A proline in a loop of the target, a Cupin type-2 domain-containing protein, lies against three hydrophobic heavy-chain side chains of the starting antibody Fv. The light chain meets a charged patch on the target's strands. All structures and binding outcomes here are predictions, with no experimental measurement behind them.

Target: MPDDQPCRPIALPAASAPPRTKPSNYPEPFFSRMAGREKRPLGDLFGLRNFGVNLTRLVPGGESALLHRHSRQDEFVYILEGEPTLVTDQGEVALSPGHCAGFPAGGVAHQLVNRTGRDVVYLEIGDRTPGDEGSYPHDDLQATLGPDGKWIFTHKDGQPY

Starting Fv: VH: QVQLVQSGAEVKKPGASVKVSCKAFGYPFIYYFIHWVRQAPGQGLEWVGWISPRYDLTNYAQKFQGRVTMTRDTSISTAYMELSRLRSDDTAVYYCARTGYSPYSLAIWGQGTMVTVSS VL: DIQMTQSPSSVSASVGDRVTIACRASESIYDYFNWYQQRPGKAPQLLIYAAINLQSGVPSRFSGSGSGTDFTLTINSLQPEDFATYYCQQSSDTPWTFGGGTKLEIK

Numbering is sequential along each chain and follows no antibody scheme. Binder residues are marked heavy or light, and the reference is the best design so far.

## Step 1: light D31W

Light D31, in CDR-L1, forms a salt bridge with target R40. Following D31W, predicted binding is sharply reduced. The variant has no reliable modelled placement, so its contacts are unknown. Losing the charge pair and adding a bulky indole may both contribute.

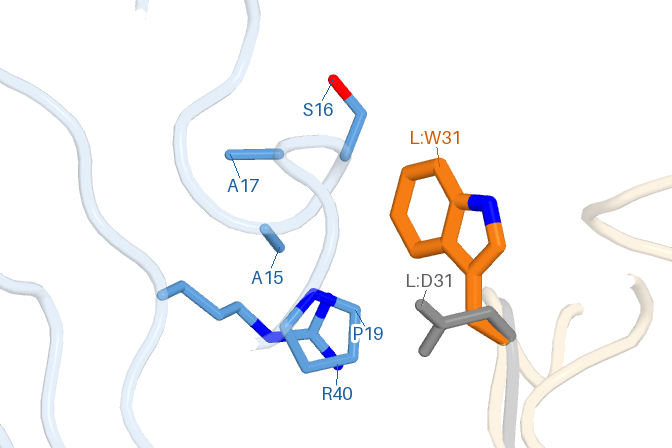
Light D31W overlaid on the reference pose, with the old side chain gray, the new one orange, and target A15, S16, A17, P19 and R40 blue. Only one of the repeated predictions is pictured each time, with dashes for its possible hydrogen bonds; the text goes by what most predictions agree on, which may be fewer bonds.

## Step 2: heavy Y104L

Heavy Y104, in CDR-H3, lies against target E38, R57 and V59 and hydrogen-bonds to D119. Grafting Y104L onto the reference greatly loosens its predicted grip. No dependable binding geometry emerges. Leucine lacks both the flat ring and the hydroxyl, which probably suit this partly charged surface.

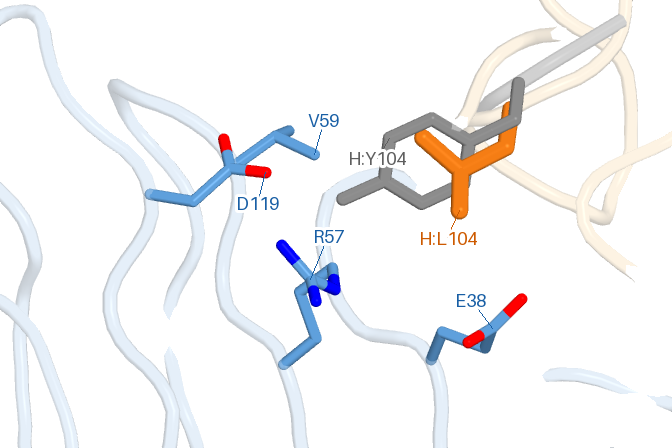
Heavy Y104L with target E38, R57, V59 and D119.

## Step 3: heavy Y55G

Heavy Y55, in CDR-H2, rests on target G61. Relative to the reference, Y55G makes the computed interaction much weaker. The complex is too uncertain to read, but glycine presumably gives up the ring's packing and makes the loop more flexible.

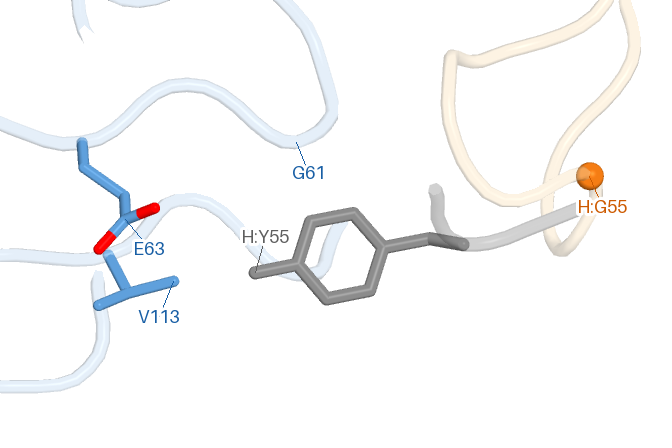
Heavy Y55G overlaid on the reference pose, near target G61, E63 and V113.

## Step 4: heavy Y55F

This replacement keeps the ring that covers target G61 and removes only its hydroxyl. Following Y55F, predicted binding is enhanced, and the variant becomes the reference. Heavy F55 reaches target V113 and R115 as well as G61. Heavy S52 and R54 gain hydrogen bonds to the backbone of target P60 and G61, respectively, and heavy R54 adds packing against target E63. The less polar ring may let the whole loop sit closer.

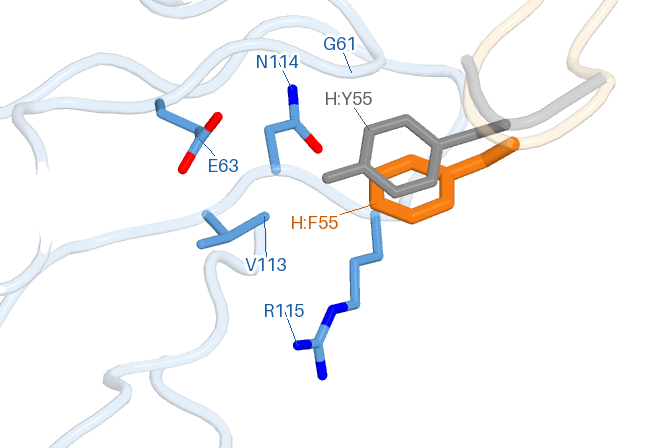
Heavy Y55F with target G61, E63, V113, N114 and R115.

## Step 5: heavy Y32F

Heavy Y32, in CDR-H1, touches target S32 and A35 and hydrogen-bonds to the serine. Grafting Y32F onto the reference improves its modelled grip, so the replacement is carried forward. The ring keeps both packing partners without the bond. Heavy Y101 now touches and bonds to target S32, while heavy Y31 leaves that serine and heavy R54 loses its packing on target E63. These exchanges do not clearly explain the gain, though phenylalanine may be easier to bury here.

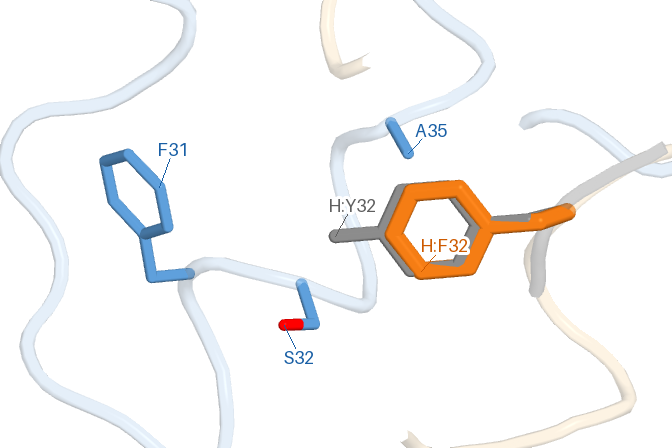
Heavy Y32F beside target F31, S32 and A35.

## Step 6: heavy Y101F

Heavy Y101, in CDR-H3, contacts target P23, F31 and S32, with a hydrogen bond to the last. Relative to the reference, Y101F makes the predicted interaction neither clearly stronger nor weaker, and tyrosine stays. Phenylalanine holds target P23 and F31 but loses S32, suggesting that the hydroxyl adds little net benefit.

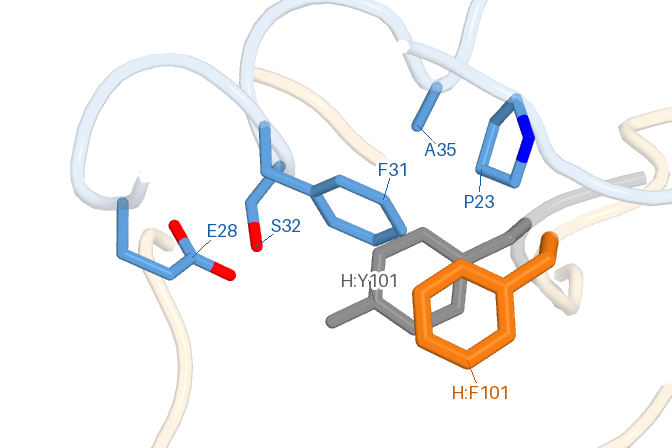
Heavy Y101F among target P23, E28, F31, S32 and A35.

## Step 7: light Y30T

Light Y30, in CDR-L1, leans on target A15 in a helix. Following Y30T, computed binding is essentially unaltered, and the reference stands. Threonine only grazes the alanine, so this contact seems not to need a large ring.

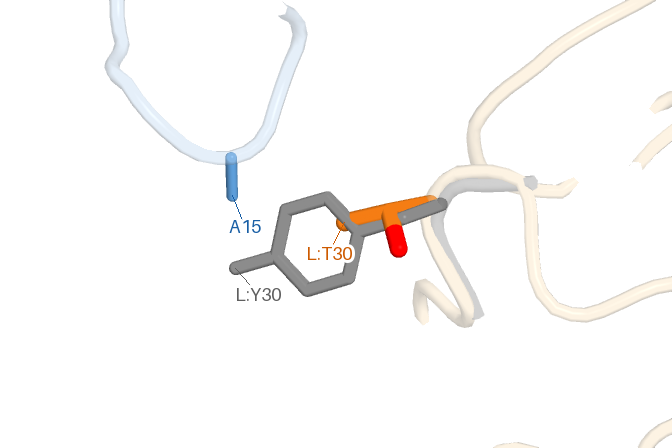
Light Y30T next to target A15.

## Step 8: heavy Y104D

Aspartate replaces the tyrosine that spans target E38, R57, V59 and D119. Grafting Y104D onto the reference is predicted to loosen its grip severely. Heavy D104 makes a salt bridge with target R57 but sits near the like charge of E38, and the V59 and D119 contacts disappear. Light Y32 also loses its packing on target E38 and its bond to R57. One charge pair apparently cannot make up for repulsion and the missing tyrosine.

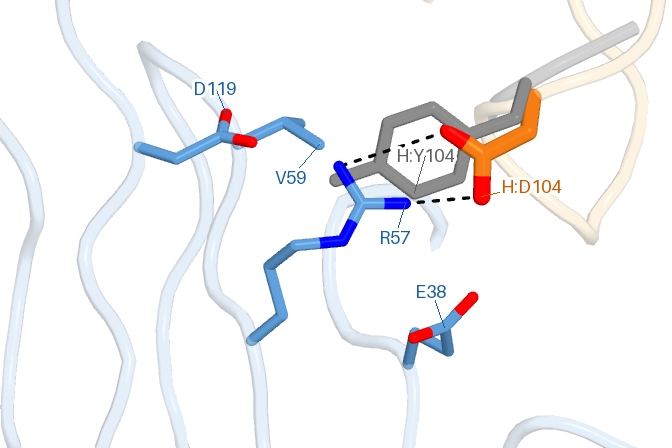
Heavy Y104D with target E38, R57, V59 and D119.

## Step 9: heavy S52Y

Heavy S52, in CDR-H2, touches target P60 and hydrogen-bonds to its backbone. Relative to the reference, S52Y makes the modelled interaction far weaker. Tyrosine moves both contacts to target G61. Heavy R54 and Y101 lose their bonds to target G61 and S32, respectively, and heavy L57 parts from target T116. The ring probably needs more room than this position offers.

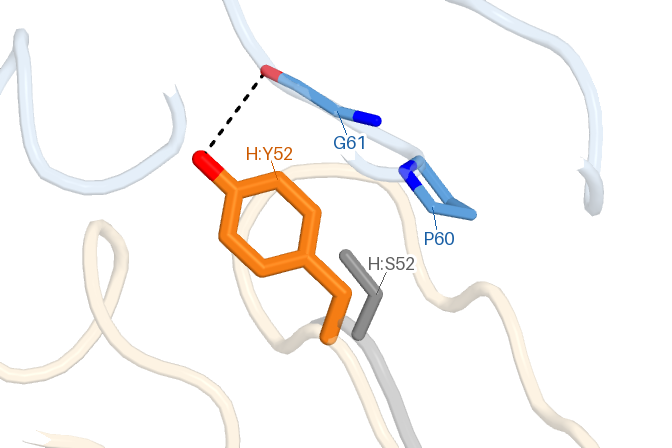
Heavy S52Y beside target P60 and G61.

## Step 10: heavy F33Y

Heavy F33, in CDR-H1, sits against target V59 and P60. Following F33Y, predicted binding is greatly reduced. Tyrosine keeps both contacts and bonds to the proline's backbone, and heavy R54 and P103 gain some packing. However, heavy R54 loses its bond to target G61, and heavy Y101 leaves target S32. Accommodating the hydroxyl may shift the interface at a cost greater than the new bond repays.

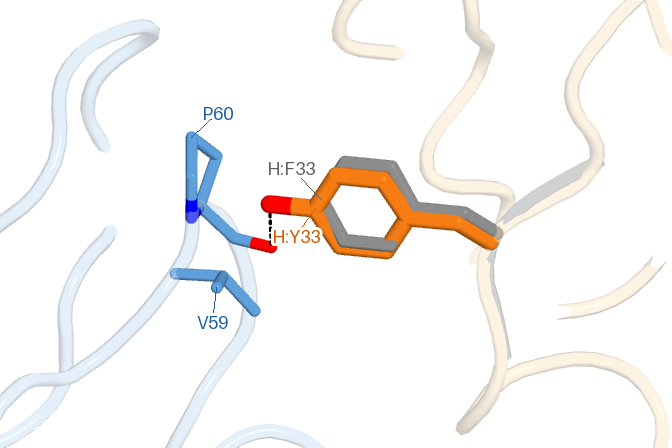
Heavy F33Y with target V59 and P60.

## Step 11: heavy F33L

Leucine replaces the same ring over target V59 and P60. Grafting F33L onto the reference improves its predicted grip, making this variant the new reference. Heavy L33 touches only target V59, while heavy W50 reaches target G117 and heavy L57 reaches target R115. Taken with the tyrosine result, this suggests that a smaller nonpolar side chain lets its neighbours settle against the target.

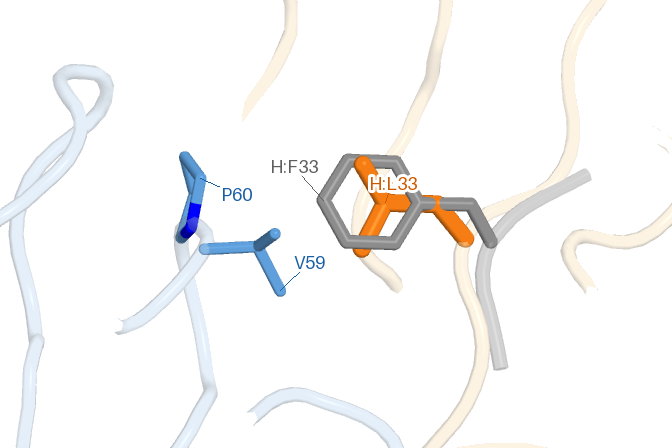
Heavy F33L with target V59 and P60.

## Step 12: heavy P103D

Heavy P103, in CDR-H3, contacts target G36 and V59. Relative to the reference, P103D makes the computed interaction much weaker. Aspartate still touches the valine and hydrogen-bonds to the glycine's backbone. The likely costs are a charge against a nonpolar side chain and the loss of proline's hold on loop shape.

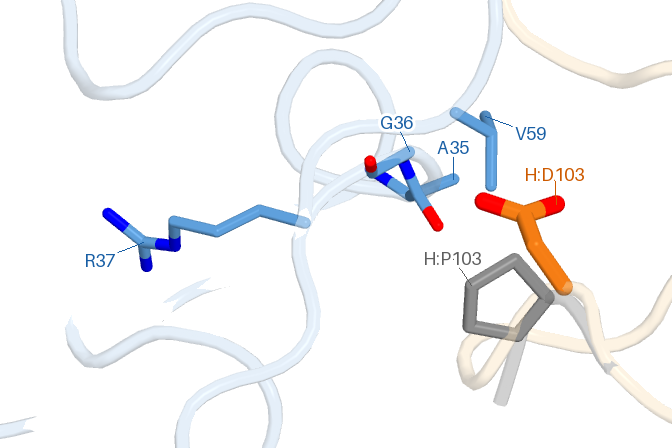
Heavy P103D near target A35, G36, R37 and V59.

## Step 13: heavy L106M

Heavy L106, in CDR-H3, has no consistent contact with the target. Following L106M, predicted binding is about the same, and leucine is retained. Methionine finds no lasting partner either, as is plausible for a conservative replacement away from the interface.

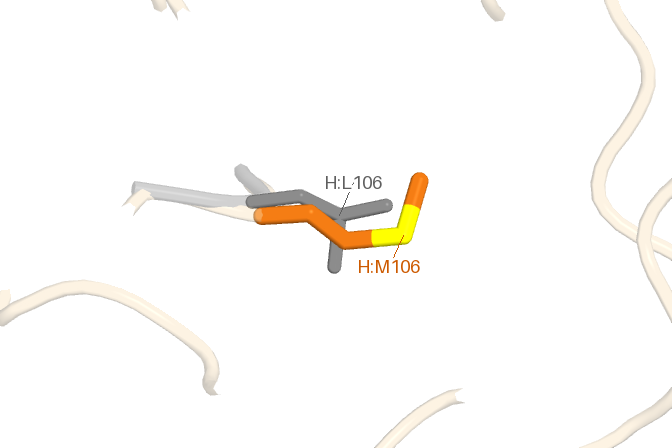
Heavy L106M, with no target residue close enough to draw.

## Step 14: heavy F55D

Heavy F55 covers target G61, V113 and R115. Grafting F55D onto the reference greatly loosens its expected grip. Aspartate merely brushes target G61, N114 and R115, forming no salt bridge with the arginine. Heavy S52 and L57 both lose target P60, although heavy Y31 and R54 regain some packing. As with glycine, removing the ring seems to deprive CDR-H2 of its support.

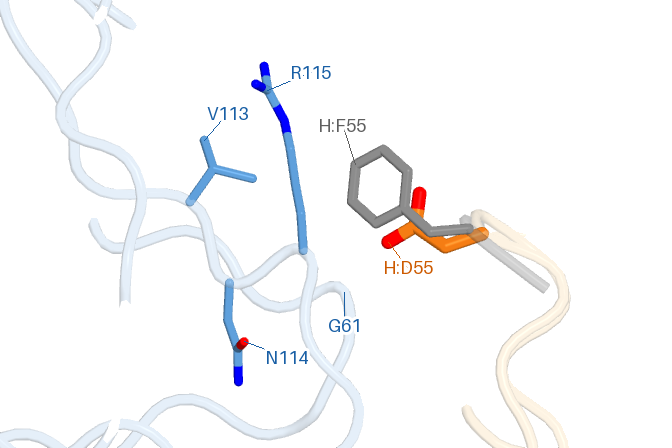
Heavy F55D with target G61, V113, N114 and R115.

## Final reference

The best design is the one from step 11, carrying heavy Y55F, Y32F and F33L. Its predicted binding is far better than the start's, and its interface is modelled with confidence.

Final Fv: VH: QVQLVQSGAEVKKPGASVKVSCKAFGYPFIYFLIHWVRQAPGQGLEWVGWISPRFDLTNYAQKFQGRVTMTRDTSISTAYMELSRLRSDDTAVYYCARTGYSPYSLAIWGQGTMVTVSS VL: DIQMTQSPSSVSASVGDRVTIACRASESIYDYFNWYQQRPGKAPQLLIYAAINLQSGVPSRFSGSGSGTDFTLTINSLQPEDFATYYCQQSSDTPWTFGGGTKLEIK

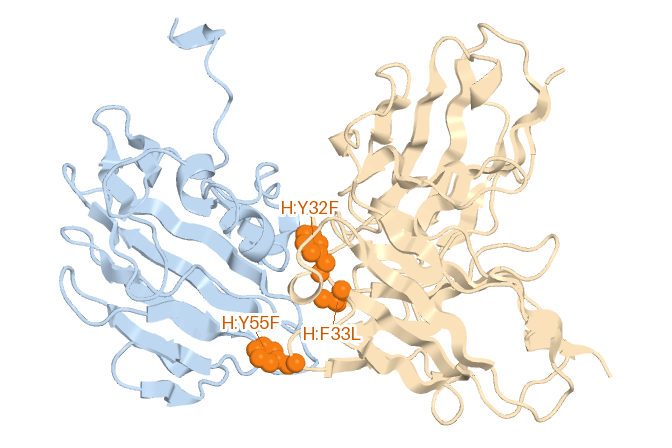
The whole final complex, with the target pale blue, the binder pale orange and the side chains that differ from the start as orange spheres.

## What the target wants

Around target V59, P60 and G61, the predictions favor closely fitted, mostly nonpolar packing: phenylalanine at heavy 55, leucine at heavy 33 and proline at heavy 103, with a small serine at heavy 52 bonding to the backbone. Near target S32 they favor phenylalanine at heavy 32 and accept either tyrosine or phenylalanine at heavy 101.

At the charged patch, they favor tyrosine at heavy 104 and aspartate at light 31, opposite target R40. Light Y32 also bonds to this patch, though it is untested. Light 30 tolerates threonine, and heavy 106 tolerates methionine.

The predictions disfavor added bulk at heavy 33 or 52, tryptophan at light 31, loss of the ring at heavy 55 or 104, and aspartate at heavy 55, 103 or 104. A new hydrogen bond or salt bridge is not expected to help when it disturbs the surrounding fit.